Nanobody design against a YunG family protein

The target was a YunG family protein from an unclassified Bradyrhizobium, possibly a single domain of it: MSFDPDDVERTLQKVWSPSTARQWTERNPAAGQCNVTSLLIHELFGGELLKTPLPAGDHFYNRIDGKRYDFTARQFEQPIAYVDLPASRTEAELGATSDQLAELRDAFRRGHPAS

The starting nanobody, numbered sequentially along the chain, was: QVQLVESGGGLVQAGGSLRLSCAASGFLSDAYIIAWYRQAPGKEREWVAAIIVRRDEIRYADSVKGRFTISRDNAKNTVYLQMNSLKPEDTAVYYCNVAFFPDITKYKAYWGQGTQVTVSA

All structures and effects on binding were computer predictions, and none was measured.

The first step, p.Ala109Asn in the binder's CDR3, ranked better than the starting design. Alanine had made no lasting contact, whereas asparagine hydrogen-bonded to the backbone of target Pro79. A polar amide can reach backbone groups that a methyl cannot bond with, which probably explained the gain. This became the best design so far.

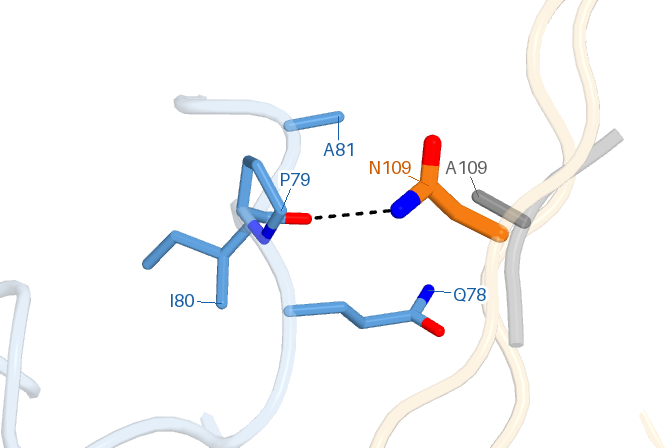
The p.Ala109Asn mutation beside target Gln78, Pro79, Ile80 and Ala81, with the old side chain gray, the new one orange and target residues blue. Each close-up shows one of several predicted models, with close polar atoms joined by dashes; the text follows the consensus of the predictions, so the two can differ.

Next came p.Ile52Tyr/p.Arg59Val/p.Tyr107Trp, which ranked worse and was dropped. In CDR2, Tyr52 added a backbone hydrogen bond to target Pro53, and Val59 still touched target Leu85. In CDR3, Trp107 reached target Leu54 but lost tyrosine's contact with Pro79 and its hydrogen bond to the Ala81 backbone. Binder Arg55 also lost its salt bridge with target Asp58. The blame could not be assigned to one mutation.

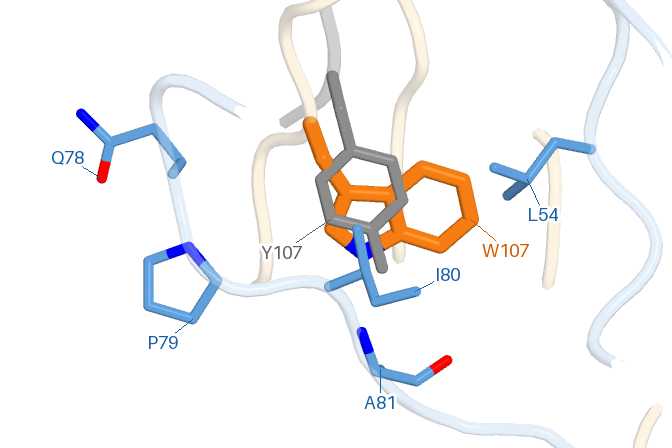
The p.Tyr107Trp mutation with target Leu54 and Gln78 to Ala81.

With p.Ala99Leu in CDR3, the design ranked far worse. The leucine only grazed target Leu54, while binder Phe101 lost its contact with that residue and binder Tyr107 moved toward it, leaving target Pro79 and Ala81. The extra bulk seemed to disturb the loop for little return, and alanine stayed.

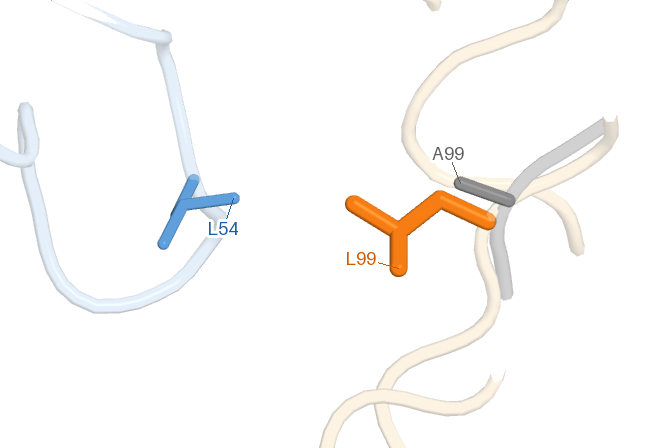
The p.Ala99Leu mutation with target Leu54.

The CDR3 mutation p.Ile104Arg ranked about the same as the best design so far. Neither side chain held on to the target, which may explain why so different a residue was tolerated. A salt bridge appeared elsewhere, between binder Glu44 and target Lys67, without a net benefit. The mutation was not kept.

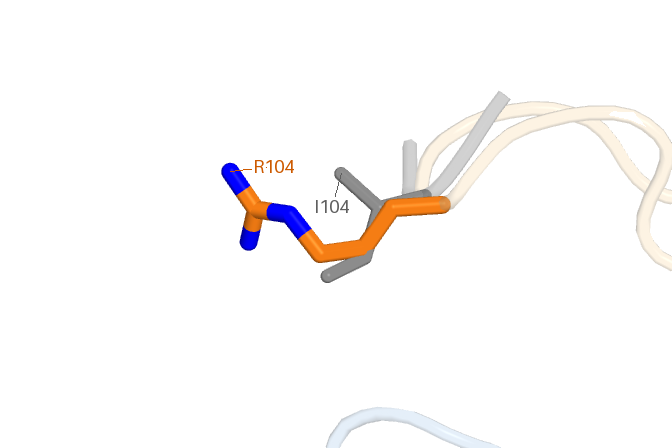
The p.Ile104Arg mutation, with no target residue near enough to draw.

The step p.Tyr107Leu ranked far worse and was discarded. Tyrosine had rested against target Pro79 and Ile80 and hydrogen-bonded to the Ala81 backbone; with leucine, no reliable complex was predicted. Leucine is hydrophobic but has neither a broad ring nor a hydroxyl, so hydrophobicity alone apparently did not suffice here.

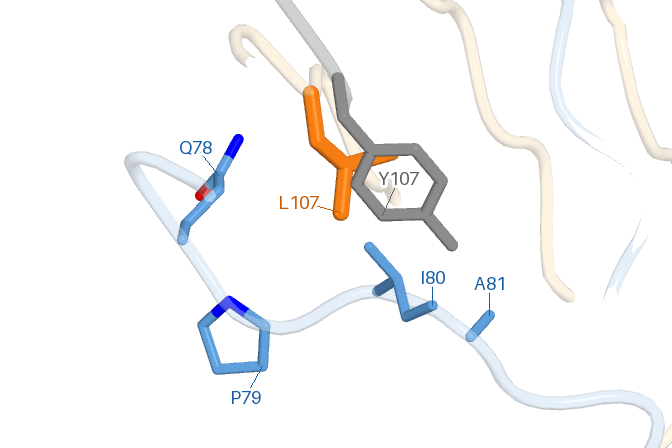
The p.Tyr107Leu mutation with target Gln78 to Ala81.

The combination p.Arg59Lys/p.Tyr107Asp/p.Asn109Pro also ranked far worse and was dropped. The model could not place this binder with confidence. Lysine preserved the charge beside target Leu85, but aspartate replaced the ring against target Ile80, and proline could not donate a hydrogen bond to target Pro79. Either CDR3 change might have been damaging.

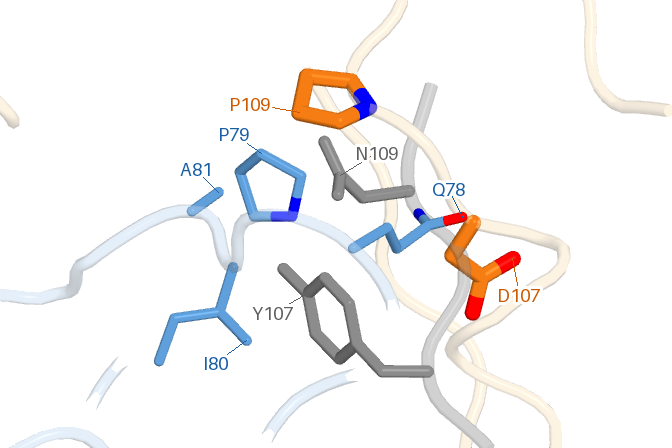
The p.Tyr107Asp/p.Asn109Pro mutations, laid onto the earlier design's pose, with target Gln78 to Ala81.

The step p.Arg54Thr/p.Phe101Gln/p.Lys108Tyr ranked better and became the best design so far. Binder position 54, in CDR2, made no regular contact before or after. In CDR3, Gln101 kept phenylalanine's contact with target Pro55 but released Leu54, and Tyr108 lost lysine's faint touch on target Gln78. Meanwhile binder Tyr107 traded target Pro79 and the Ala81 hydrogen bond for packing against Leu54 and Phe76. That seating among nonpolar side chains may have helped, although this step alone could not separate the mutations.

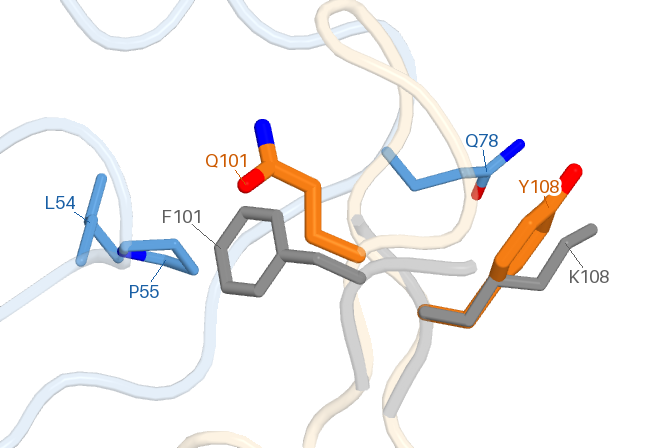
The p.Phe101Gln/p.Lys108Tyr mutations with target Leu54, Pro55 and Gln78.

Adding p.Lys106Ala in CDR3 gave a design that again ranked better, and it was carried forward. Lysine had lain against target Glu77, whereas alanine made no persistent contact, so the contacts did not explain the gain. The lysine had formed no salt bridge, and a long, flexible, charged side chain may have cost more at the interface than it returned.

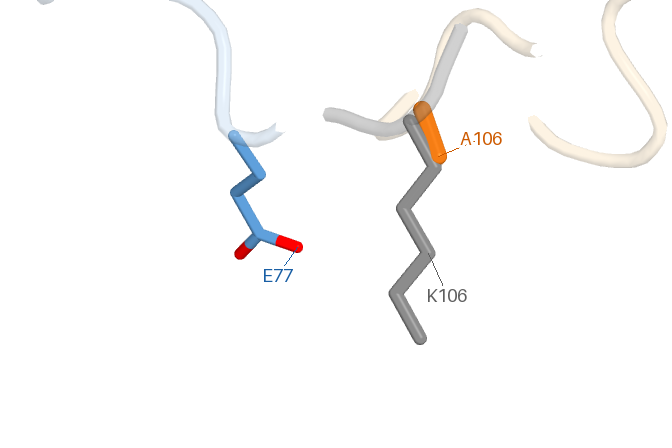
The p.Lys106Ala mutation with target Glu77.

In CDR1, p.Tyr32Asp ranked worse and was not kept. The tyrosine had covered target Leu54 and Pro55, but aspartate reached only Pro55. The binder settled differently, with its Ile33 moving from target Val83 toward Leu54 and Pro55, and its Arg55 leaving target Pro53. A short, charged side chain was probably a poor cover for this nonpolar patch.

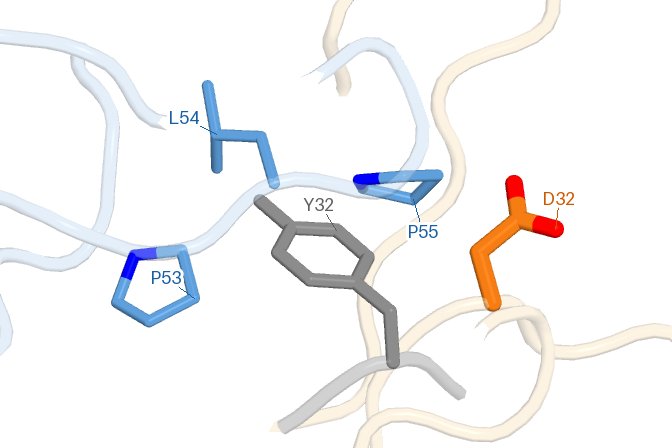
The p.Tyr32Asp mutation with target Pro53, Leu54 and Pro55.

The mutations p.Ile33Tyr/p.Tyr107Leu/p.Tyr108Phe together ranked far worse and were discarded. Tyr33, in CDR1, extended its contacts to target Leu85, but Leu107 retained only Pro55 from tyrosine's site of target Leu54, Pro55, Phe76 and Ile80, and Phe108 lost the contact Tyr108 now made with target Gln78. The binder's altered position also brought its Arg59 near the like charge of target Lys51. Leu107 was a likely contributor, given its earlier result alone.

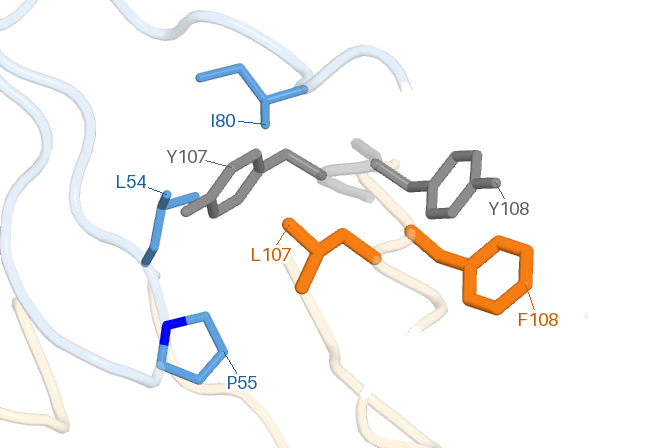
The p.Tyr107Leu/p.Tyr108Phe mutations, with the old binder laid onto the new pose, beside target Leu54, Pro55 and Ile80.

In CDR2, p.Arg55Asn ranked worse, so arginine stayed. It had lain along target Pro53 and formed a salt bridge with target Asp58, and asparagine did neither. Arginine offers both a long stem for packing and a positive tip, and the shorter, neutral residue presumably suffered from lacking these.

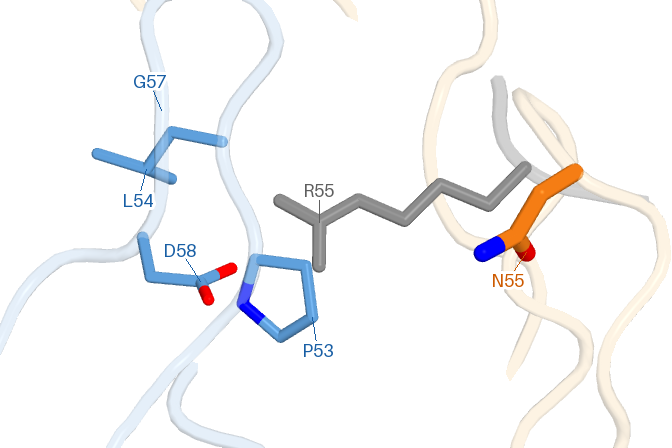
The p.Arg55Asn mutation with target Pro53, Leu54, Gly57 and Asp58.

The step p.Arg59Leu/p.Asn97Arg/p.Asn109Ala ranked far worse and was dropped. No dependable binding arrangement emerged. It replaced the arginine against target Leu85, put a large charged residue at the base of CDR3, where asparagine had just brushed target Ala81, and removed the amide bonded to target Pro79. Alanine at 109 had allowed a complex in the starting design, so that reversal was probably not the whole cause.

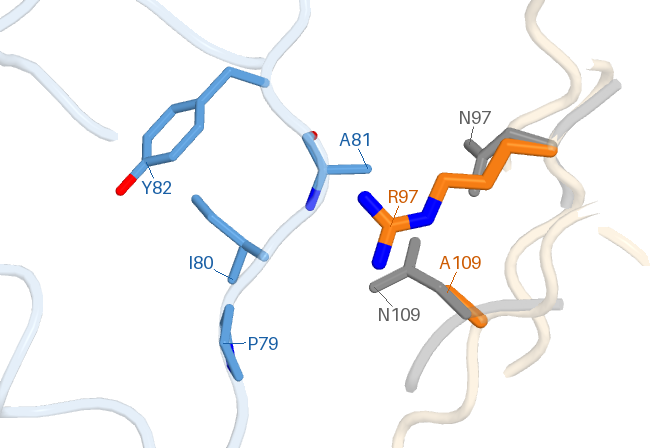
The p.Asn109Ala/p.Asn97Arg mutations, laid onto the earlier design's pose, with target Pro79 to Tyr82.

With p.Tyr32Leu, the design ranked far worse, and tyrosine was retained. Although leucine might seem a natural partner for target Leu54 and Pro55, the prediction gave no trustworthy complex. It fared worse than aspartate had, suggesting that the flat ring's fit mattered more than simple hydrophobicity.

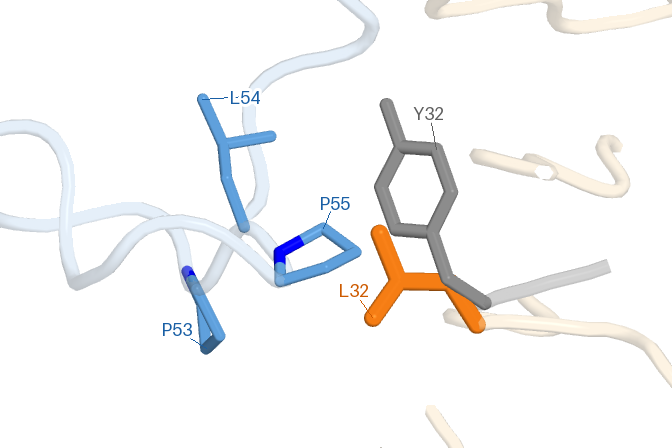
The p.Tyr32Leu mutation with target Pro53, Leu54 and Pro55.

The mutation p.Gln101Met ranked far worse and was not kept. Methionine touched target Leu54 as well as Pro55, but binder Tyr107 lost Leu54 and Phe76 and resumed its hydrogen bond to the target Ala81 backbone. The nonpolar side chain may have competed with Tyr107 for Leu54, gaining a contact at its neighbor's expense.

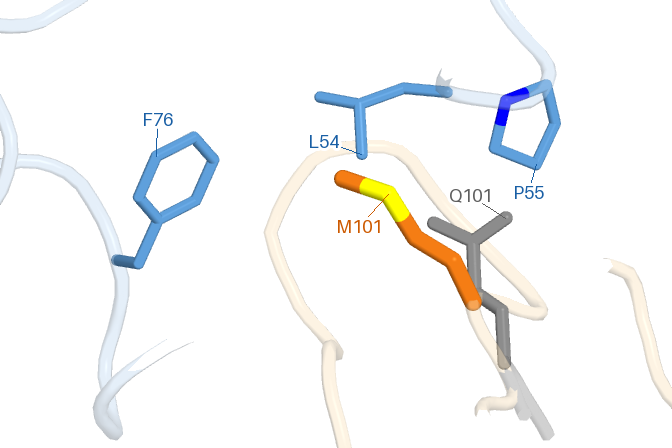
The p.Gln101Met mutation with target Leu54, Pro55 and Phe76.

For p.Tyr32Asp/p.Ile33Leu/p.Asn109Gln, the design ranked about the same, and the best design so far stood. The binder repositioned, with Asp32 and Leu33 both meeting target Pro55, while binder Trp47 and Arg59 left target Leu85. Gln109 kept the hydrogen bond to the target Pro79 backbone and added a backbone hydrogen bond with Gln78, and binder Thr54 bonded to the target Pro55 backbone. Since Asp32 alone had ranked worse, one or both accompanying mutations apparently compensated.

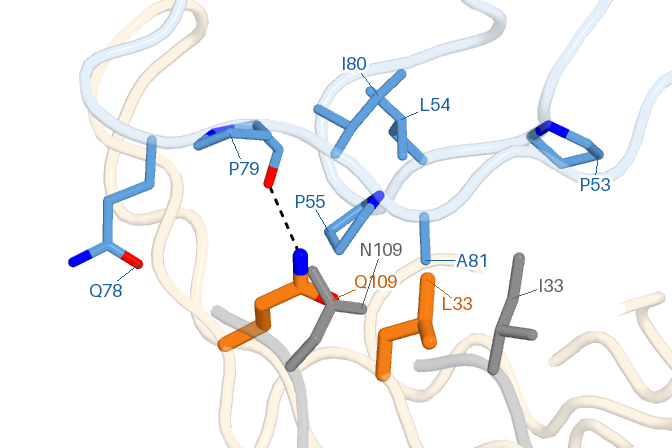
The p.Asn109Gln/p.Ile33Leu mutations with target Pro53 to Pro55 and Gln78 to Ala81.

The combination p.Arg55Lys/p.Gln101Lys/p.Asn109Trp ranked far worse and was discarded. Its placement on the target was too uncertain to read new contacts. Lysine at 55 could in principle still pair with target Asp58, but Lys101 introduced a charge where glutamine had met target Pro55, and Trp109 replaced the small amide at target Pro79 with a bulky ring. Their separate effects remained unknown.

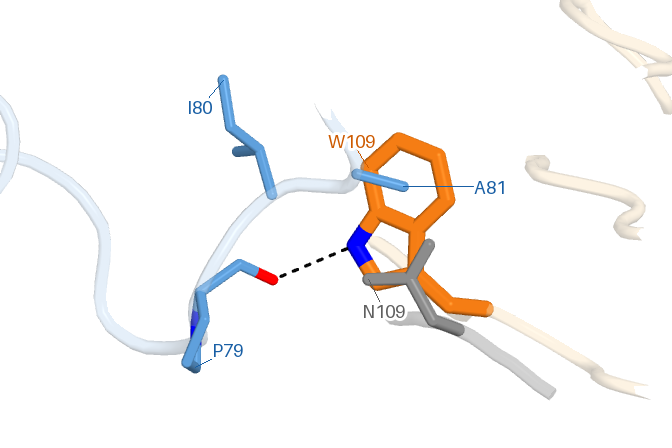
The p.Asn109Trp mutation with target Pro79, Ile80 and Ala81.

The step p.Gln101Phe, restoring the starting residue, ranked far worse and was dropped. Phenylalanine still met target Pro55, but binder Tyr107 again exchanged target Leu54 and Phe76 for the Ala81 hydrogen bond, and binder Trp111 left Ala81. This isolated glutamine as important in the current design. Phenylalanine did not itself occupy Leu54, so an effect on the loop's arrangement fitted both this and methionine better than direct competition did.

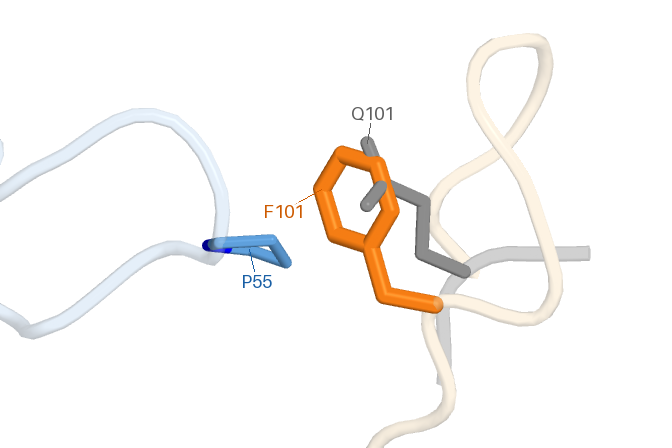
The p.Gln101Phe mutation with target Pro55.

Likewise, p.Gln101Ile ranked far worse, and glutamine stayed. No credible complex remained to show what isoleucine did near target Pro55. With flexible, aromatic and branched nonpolar residues all losing here, glutamine's polar amide seemed to suit the loop, though no hydrogen bond from it to the target explained why.

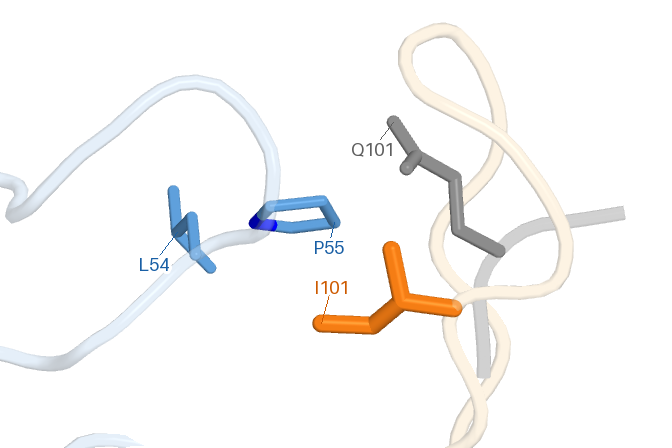
The p.Gln101Ile mutation with target Leu54 and Pro55.

The step p.Tyr32Asp/p.Ala99Tyr/p.Tyr107Leu ranked far worse and was discarded. The binder had no well-defined position on the target. Both tyrosines covering target Leu54 and Pro55 were gone, and a large ring occupied position 99, where even leucine had been unfavorable. Each change may have contributed.

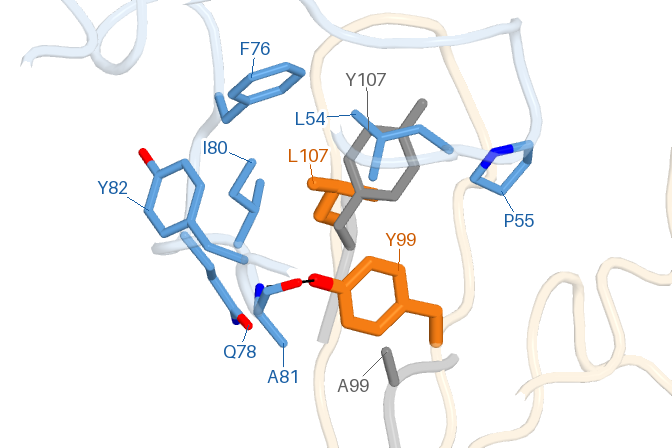
The p.Tyr107Leu/p.Ala99Tyr mutations with target Leu54, Pro55, Phe76, Gln78, Ile80, Ala81 and Tyr82.

The best design overall carried p.Arg54Thr/p.Phe101Gln/p.Lys106Ala/p.Lys108Tyr/p.Ala109Asn. It ranked far better than the start, and its interface was predicted with confidence. Its sequence was: QVQLVESGGGLVQAGGSLRLSCAASGFLSDAYIIAWYRQAPGKEREWVAAIIVTRDEIRYADSVKGRFTISRDNAKNTVYLQMNSLKPEDTAVYYCNVAFQPDITAYYNYWGQGTQVTVSA

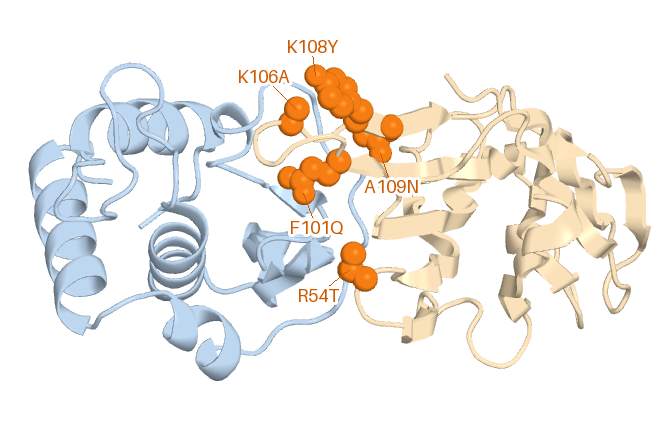
The whole final complex, with the target pale blue, the binder pale orange and side chains differing from the start as orange spheres.

The predictions favored a binder that covered the target's nonpolar side chains and hydrogen-bonded to its exposed backbone. Tyrosine was preferred at binder position 32, over target Leu54 and Pro55, and at 107, against target Leu54, Pro55, Phe76 and Ile80. Arginine at binder position 55 suited target Pro53 and Asp58. Glutamine was favored at 101 beside target Pro55, and an amide at 109 for the target Pro79 backbone, with asparagine the only one tested alone. Alanine was preferred to leucine at 99 and to lysine at 106.

The rest of the modelled interface came from binder Ile33, Ala50 and Ile52 on target Pro53 or Val83, binder Arg59 on target Leu85, binder Tyr108 on target Gln78, and the framework aromatics Tyr37, Trp47 and Trp111 along target Ala81 to Leu85, with Tyr37 bonded to the Tyr82 backbone. None was mutated alone, so their needs were less certain. The predictions argued against leucine in place of Tyr32 or Tyr107, a short neutral residue at 55, bulk at 99 and nonpolar residues at 101, even where such a change added a contact of its own.